A nanobody against the molybdopterin synthase catalytic subunit

The site considered here, on the catalytic subunit of molybdopterin synthase, sets charged and nonpolar groups side by side. Arginines project from its helices near a methionine, and its loops add tyrosine and proline rings. An arginine can pair with a carboxylate at its tip or lie against a nonpolar group along its length, so a binder has more than one way to meet this surface.

Target sequence: MSVELVNGPFDPWARLARAQANLTSQTQCGACAVFVGSMRDFNEGDAVNDMTLEHYPGMTERALSRIVAEAEERWPLGEALIAHRVGPITPGESIVLTAVWSAHREAAFAACRYLIEELKHRAPFWKKETLTAGGTRWVTRNTPAGDGTDQSAGASS

Starting nanobody: QVQLQESGGGLVQPGGSLRLSCAASGFTSDDYFDSWVRQAPEKGLEWVSTINEDGSEIYYKDSVKGRFTVSRDNAKNTLYLQMNSLKPEDAAQYYCARAGEEESGGRPHAKVLRGQGTQVTVSS

Modelled complex:
């Protein structure tokens, strides 16, 4: 299974070690590229206590699986995976792991970059942040501009 | 342009039933999921159920399994949520949402549209 949604704390390093141990093409893969994303303790200039990461079950898994399949079609990979946390998250905790094994480093870097960049645009995650100053903010935009908008949470638009 | 409109909410006693409808109008892609989400006072949005475009994939939040049934009628472009055995904790504004991919600048990205909601009240 190359896609996992994790509802609770997860250790990306343990997940990587498990994937490495189960790799059926291990002697043919000279490269592994890894991205781990973590929650920061502030966002948009505000200190952040925690967030809850929500998604659309069904669609999220399909989107992530499609992205992995596309990467496997475009590059000669031994294995590729996405593990992504959902639910409550606190600063410093891991949110996402993307990992790729391949014979050579250029495919590994390219495919790993592809996984993280595509999921940021195509996975329908949405966030609620609890601010250190005591408010709550729904963050409906990824780093690129505008879609996936939760119209009721934002107040202005 | 696609628009979503919920209806069928109302007041019901605990243990009662309601059927919500979500009418979609405008252009619809072939590859999308429809979801029911709800929001109670002082709570964030909570996912309830999801169904894909042909009904072959259906998902429920654990707390509603066995009580709620999502379905669709593609000839009418309408999504339904049958809610049975309603509990006070089910009271909320219910929204339907349609999520799919669209191309922008040669790149696919997620697009989620949501209706304006319909109120479900459960009280004795």
């Amino acid at each position: 299974m190359s896609v996992e949604l994790v509802n609770g704390p997860f250790d990306p390093w343990a997940r990587l070690a498990r994937a490495q141990a189960n790799l059926t093409s291990q002697t043919q893969c000279g490269a592994c590229a890894v991205f781990v994303g973590s929650m920061r303790d502030f966002n948009e200039g505000d200190a952040v206590n925690d967030m809850t990461l929500e998604h659309y079950p069904g669609m999220t898994e399909r989107a992530l699986s499609r992205i992995v399949a596309e990467a496997e079609e475009r590059w000669p990979l031994g294995e590729a995976l996405i593990a992504h946390r959902v639910g409550p998250i606190t600063p410093g905790e891991s949110i996402v792991l993307t990992a790729v094994w391949s014979a050579h480093r250029e495919a590994a870097f390219a495919a790993c970059r592809y996984l993280i960049e595509e999921l940021k645009h195509r996975a329908p995650f949405w966030k609620k942040e609890t601010l250190t100053a005591g408010g709550t903010r729904w963050v409906t935009r990824n780093t690129p501009a505008g879609d996936g908008t939760d119209q009721s949470a934002g107040a202005s638009s | 342009q696609v628009q979503l409109q919920e209806s069928g909410g109302g007041l019901v006693q605990p243990g009662g039933s309601l059927r919500l409808s979500c009418a979609a109008s405008g252009f619809t892609s072939d590859d999308y999921f429809d979801s029911w989400v709800r929001q109670a006072p002082e709570k964030g949005l909570e996912w309830v159920s999801t169904i894909n475009e042909d009904g072959s994939e259906i998902y429920y939040k654990d707390s509603v399994k066995g009580r709620f049934t999502v379905s669709r009628d593609n000839a009418k472009n309408t999504l339904y949520l049958q809610m049975n055995s309603l509990k006070p904790e089910d009271a909320a504004q219910y929204y339907c949402a349609r999520a799919g991919e669209e191309e922008s600048g040669g790149r696919p990205h997620a697009k989620v549209l949501r209706g304006q909601g319909t109120q479900v009240t459960v009280s004795s």

All structures and binding outcomes below are computed predictions, not measurements. Residues are numbered sequentially along each chain, without an antibody numbering scheme.

In the starting model, the binder's D31, E53 and E101 form salt bridges among the target's R62, R66 and R122. Binder residues F33, S35, W47, Y59, A99 and V112 cover the target from Y56 to M59, while P108, H109 and A110 of CDR3 lie along the target's H121 and R122. Each variant is made from the running best and compared with it.

1. G100F, in CDR3, is predicted to be very helpful. Glycine only grazes the target's M59, and phenylalanine does no more, although the binder shifts its pose. Direct contacts therefore do not explain the gain. Replacing a flexible glycine may restrict the loop to a more suitable shape. This variant becomes the running best.

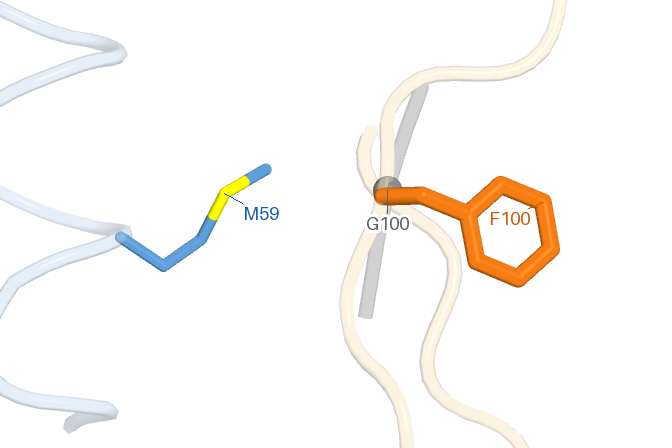
G100F beside the target's M59, with the old side chain in gray, the new one in orange and target residues in blue. Only one of the repeated predictions is pictured each time, with dashes for its possible hydrogen bonds; a bond that most other predictions lack is treated as absent in the text.

2. The CDR3 pair A99L/L113I is predicted to be helpful. Alanine 99 rests against the target's M59, whereas leucine, in a shifted pose, also reaches Y56 and P124. Position 113 makes no lasting contact with either side chain. Fuller coverage of a nonpolar patch by L99 is a plausible cause, though this variant does not separate the mutations. Both are carried forward.

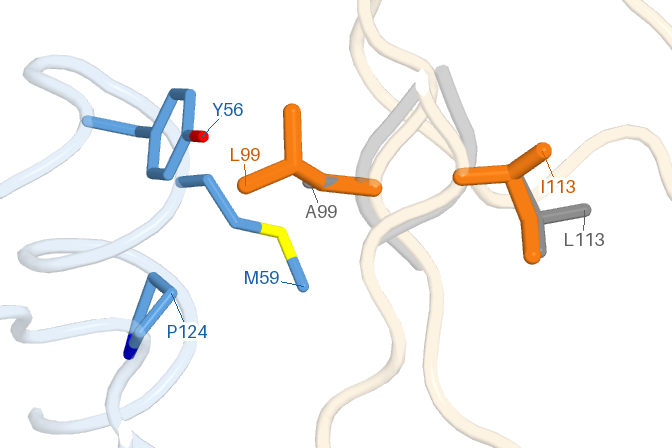
A99L/L113I with the target's Y56, M59 and P124.

3. For D31G/A110S, the predicted effect is very harmful. In CDR1, glycine gives up the salt bridges that D31 makes to the target's R62 and R66. In CDR3, serine still lies against the target's R122 and hydrogen bonds to it, but the backbone-to-backbone bond between A110 and the target's H121 is gone. The pose moves, with the binder's A97 replacing L99 against Y56 and its P108 leaving R122. Either mutation could account for the damage, and neither is kept.

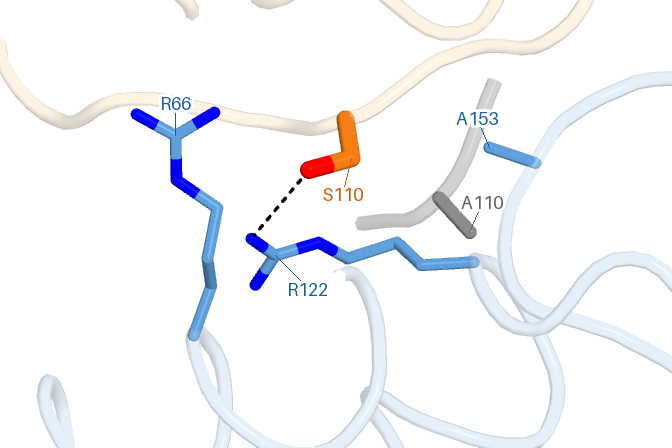
A110S with the target's R66, R122 and A153, the old binder laid onto the new pose.

4. L99K/F100I is also predicted to be very harmful. In the running best, L99 sits against the target's Y56, M59 and P124, and F100 brushes M59. The variant cannot be placed reliably on the target, so its contacts are unknown. Lysine would bring a charge into a nonpolar patch, and the branched isoleucine might alter the loop's shape.

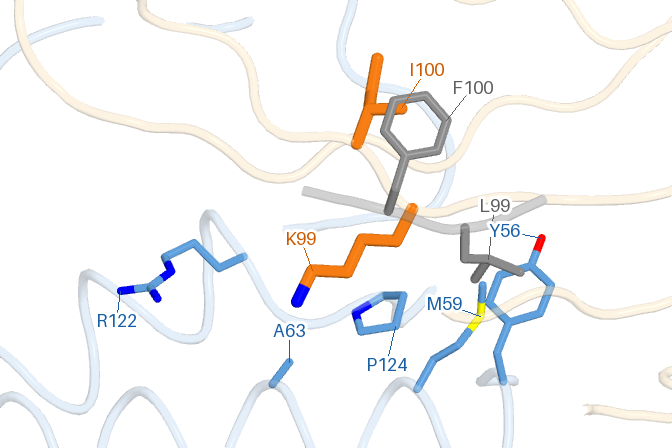
L99K/F100I with the target's Y56, M59, A63, R122 and P124.

5. The single CDR3 mutation V112W is predicted to be strongly harmful. Valine lies against the target's Y56, and with tryptophan no dependable arrangement of the complex emerges. Since both side chains are hydrophobic, the likely difficulty is size: a space that suits valine may not admit an indole ring.

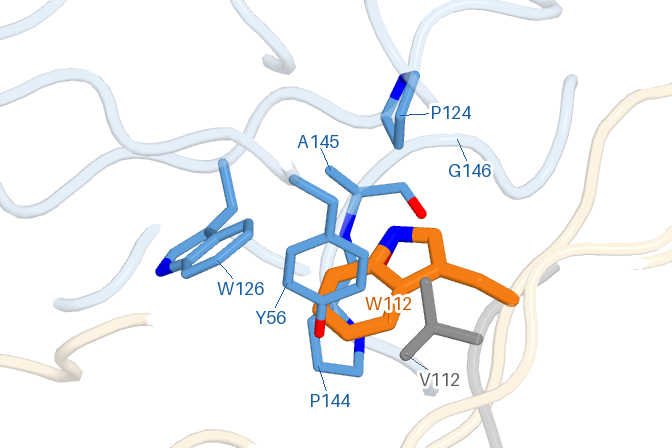
V112W with target residues including Y56, P124 and W126.

6. E101L/H109E comes out as very harmful in the prediction. It removes the carboxylate that pairs with the target's R66 and R122, along with the histidine that rests on the target's H121. The resulting pose is too uncertain to show what replaces them. Leucine may offer too little in exchange for the salt bridges, or glutamate may be a poor substitute for the ring.

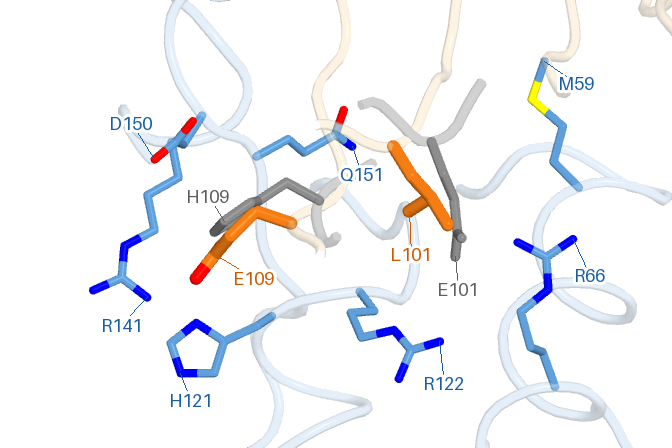
E101L/H109E with target residues including M59, R66, H121 and R122.

7. Together, S35W/R107H are predicted to be very harmful. The small S35 of CDR1 touches the target's Y56, and R107 of CDR3 forms a salt bridge with the target's E118. No trustworthy pose is found for the variant. Tryptophan could crowd Y56, while histidine, shorter than arginine and mostly neutral, would be unlikely to keep the ion pair.

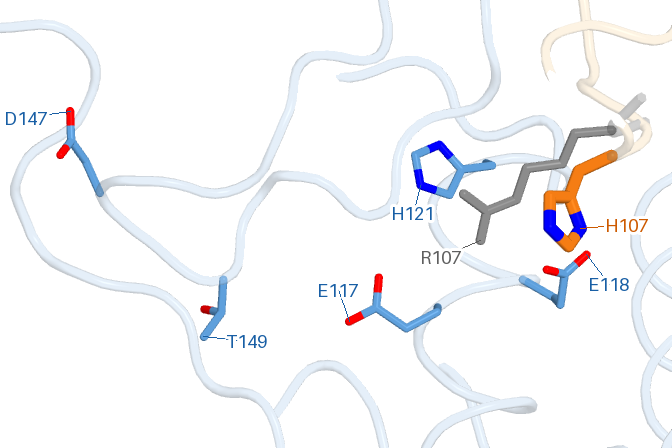
R107H with target residues including E117, E118 and H121.

8. E57D, in CDR2, is predicted to be harmless, leaving binding about the same. Glutamate forms a salt bridge with the target's R62, but aspartate, one methylene shorter, holds no steady contact. This bridge appears dispensable, perhaps because the binder's D31 and E53 also pair with R62. The running best retains E57.

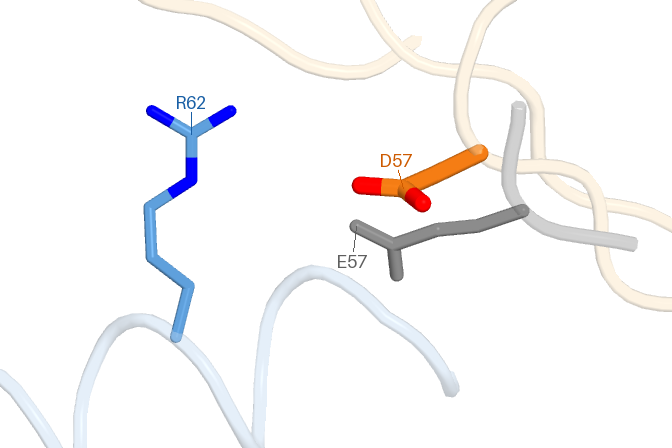
E57D with the target's R62.

9. The prediction for E101W/S104R, both in CDR3, is that the pair is helpful. Tryptophan trades the glutamate's salt bridges to R66 and R122 for packing against the target's helical residues M59, R62, A63 and R122, plus a hydrogen bond to the R122 backbone. S104 has no stable partner, and R104 only skims the target's D150. Elsewhere, the binder's R107 gains packing against E118, and its A110 against P124. An indole, with a broad face and an NH donor, seems well suited to this mixed surface, although R104 may contribute. Both mutations enter the running best.

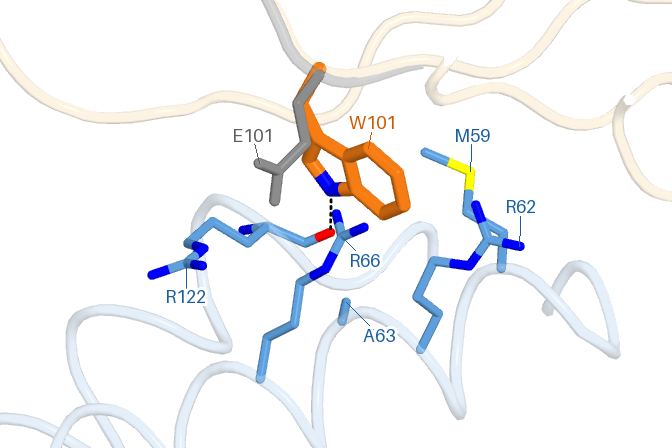
E101W with the target's M59, R62, A63, R66 and R122.

10. W101D is predicted to be very harmful. Aspartate touches the target's R66 and forms a salt bridge with it, but keeps none of the tryptophan's contacts. As the pose shifts, the binder's Y59, L99 and R107 lose their packing against P57, Y56 and E118, respectively. This variant isolates position 101, and suggests that broad packing with a backbone hydrogen bond is worth more here than a complementary charge.

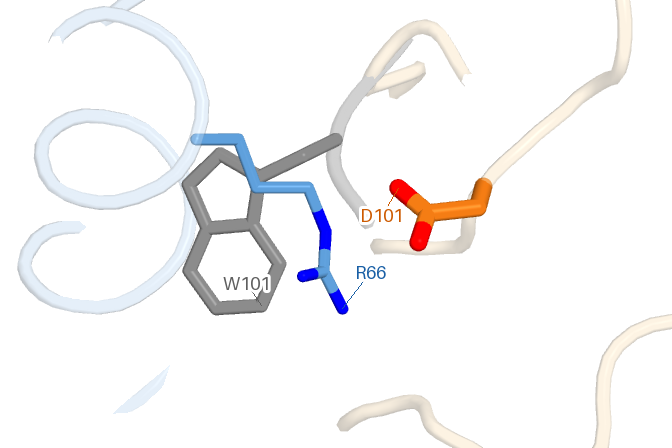
W101D with the target's R66, the old binder laid onto the new pose.

11. E57D/W101Q has a harmful predicted effect. Glutamine preserves the hydrogen bond to the target's R122 backbone and still meets M59 and R122, but it no longer covers R62 and A63. The binder's R107 also loses its packing against E118. D57 again drops the bridge to R62, which is harmless alone, so the smaller surface at position 101 is the likelier cause.

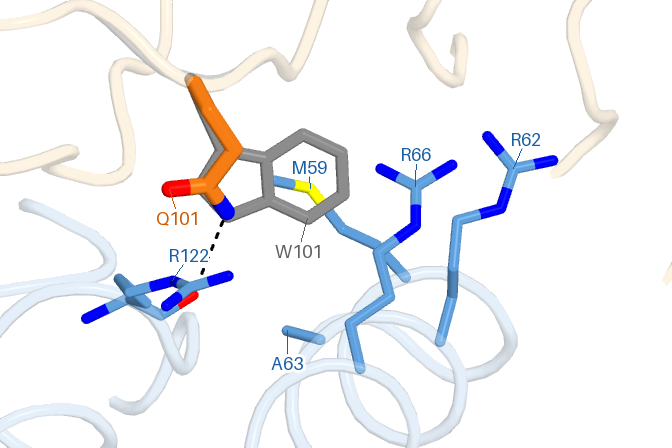
W101Q with the target's M59, R62, A63, R66 and R122.

12. E53D/W101Y is predicted to be very harmful. Like glutamine, tyrosine keeps the target's M59 and R122, including the backbone hydrogen bond, and loses R62 and A63. In CDR2, D53 fails to hold the salt bridge to R62. The pose changes, parting the binder's F33 from G58 and breaking the hydrogen bond from its T50 to the P57 backbone. An aromatic ring at 101 is evidently not sufficient in this combination, though the loss cannot be assigned to one mutation.

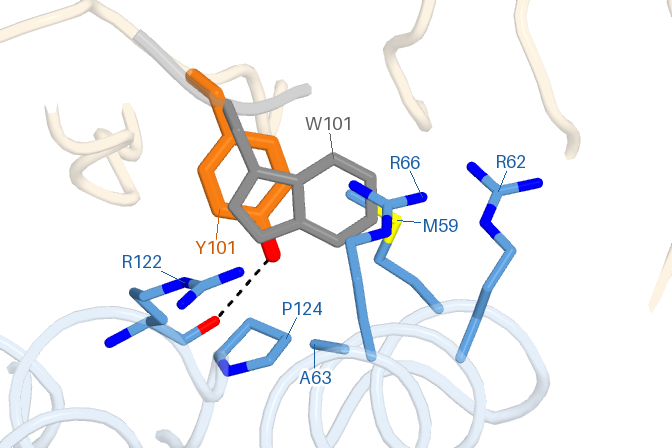
W101Y with the target's M59, R62, A63, R66, R122 and P124.

13. With W101L/K111F, the prediction is again very harmful. The mutations replace the indole that spans the target's M59, R62, A63 and R122, and a CDR3 lysine that makes only glancing contact with M59. The model settles on no reliable complex. Leucine is smaller than tryptophan and its side chain cannot donate a hydrogen bond, which may matter, but an effect of F111 cannot be excluded.

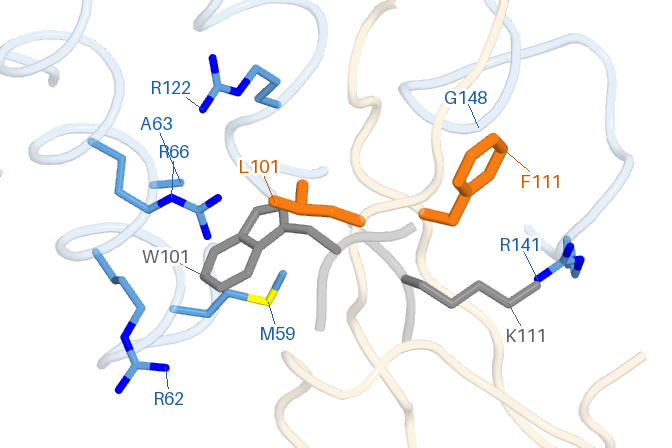
W101L/K111F with target residues including M59, R62, A63 and R122.

14. E53D/I113L is predicted to be harmless, with no clear change in either direction. The shorter acid loses its salt bridge to the target's R62 and the pose shifts, while position 113 still has no consistent partner. The E53 bridge thus looks dispensable too, which points toward W101Y, alone or in combination, as the difficulty in variant 12. The running best is unchanged.

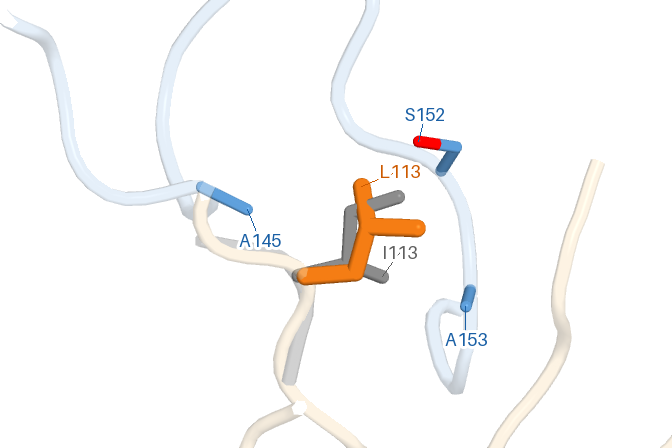
I113L with the target's A145, S152 and A153, the old binder laid onto the new pose.

15. Introducing lysines through W101K/R107K is predicted to be very harmful. Beforehand, W101 packs between the target's R62 and R122, and R107 lies against E118 and H121, with a salt bridge to the first and a hydrogen bond to the second. The variant has no credible pose from which to read contacts. K101 would put a positive charge among arginines, and K107 would keep its charge but lose the flat guanidinium group.

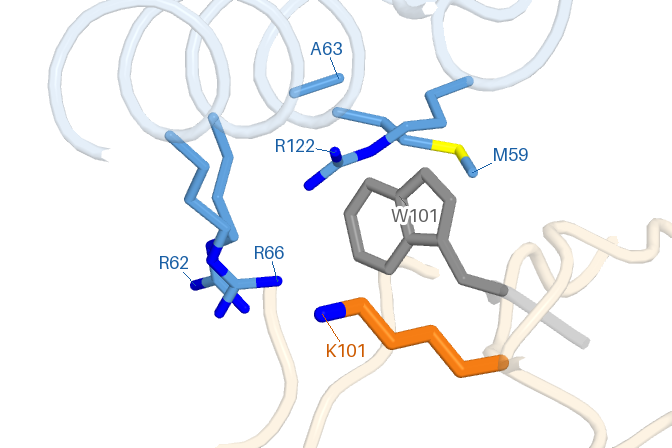
W101K with the target's M59, R62, A63, R66 and R122, the variant laid onto the earlier design's pose.

16. T50Y/A110M is predicted to be strongly harmful. Both positions keep their contacts, including the hydrogen bonds to the target's backbone at P57 and H121, and Y50 of CDR2 now reaches the target's Y56 while M110 reaches M59. The binder's S35 also gains a hydrogen bond to Y56. However, the pose shifts, and the binder's Y59, W101 and R107 lose packing against G58, R62 and E118, respectively. The larger side chains may win local contacts at the expense of the overall fit.

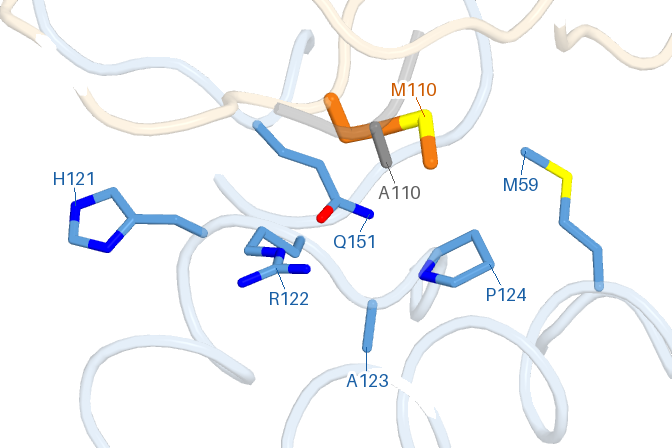
A110M with target residues including M59, H121, R122 and P124.

17. For E53Y/R104Y, the prediction is harmless, with binding essentially level. Position 53 loses its salt bridge to the target's R62, and position 104 its faint contact with D150. The pose shifts, and neither tyrosine finds a steady partner. Neither original side chain appears essential, which fits W101 supplying most of the gain in variant 9. These mutations are not kept.

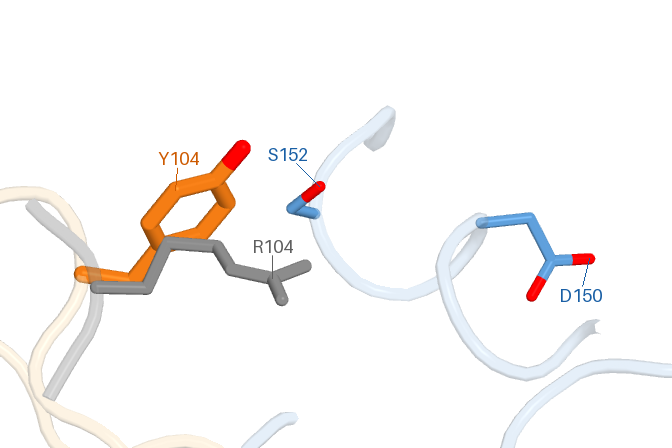
R104Y with the target's D150 and S152.

The best design overall is variant 9, which carries A99L/G100F/E101W/S104R/L113I relative to the start. It is predicted to bind far better than the starting nanobody, and its interface is modelled with confidence.

Final nanobody: QVQLQESGGGLVQPGGSLRLSCAASGFTSDDYFDSWVRQAPEKGLEWVSTINEDGSEIYYKDSVKGRFTVSRDNAKNTLYLQMNSLKPEDAAQYYCARLFWEERGGRPHAKVIRGQGTQVTVSS

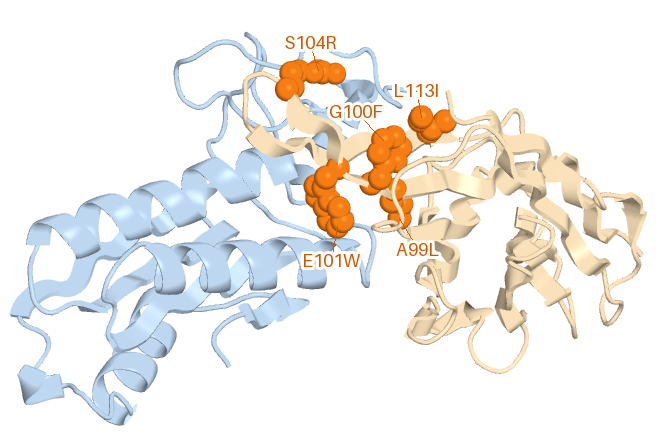
The whole final complex, with the target in pale blue, the binder in pale orange and the side chains that differ from the start as orange spheres.

Against this target, the predictions favor a CDR3 that covers the surface around the target's M59 with well-fitted nonpolar groups. Tryptophan is the best residue tried at binder position 101, where it packs against M59, R62, A63 and R122 and hydrogen bonds to the backbone. Leucine appears to suit position 99, against the target's Y56 and M59. Phenylalanine is strongly preferred to glycine at 100, for reasons the contacts do not reveal.

Around this core, the favored designs keep the binder's D31 against R62 and R66, its R107 against E118 and H121, and the backbone hydrogen bond from its A110 to H121, although the evidence for each comes from paired mutations. The acids at 53 and 57 can each give up their salt bridge, and positions 104 and 113 tolerate the changes tried. The predictions argue against tryptophan in place of V112 and against aspartate at 101. Less directly, they also disfavor lysine at 99 or 101 and added bulk at 35, 50 and 110, where compact side chains already meet the target.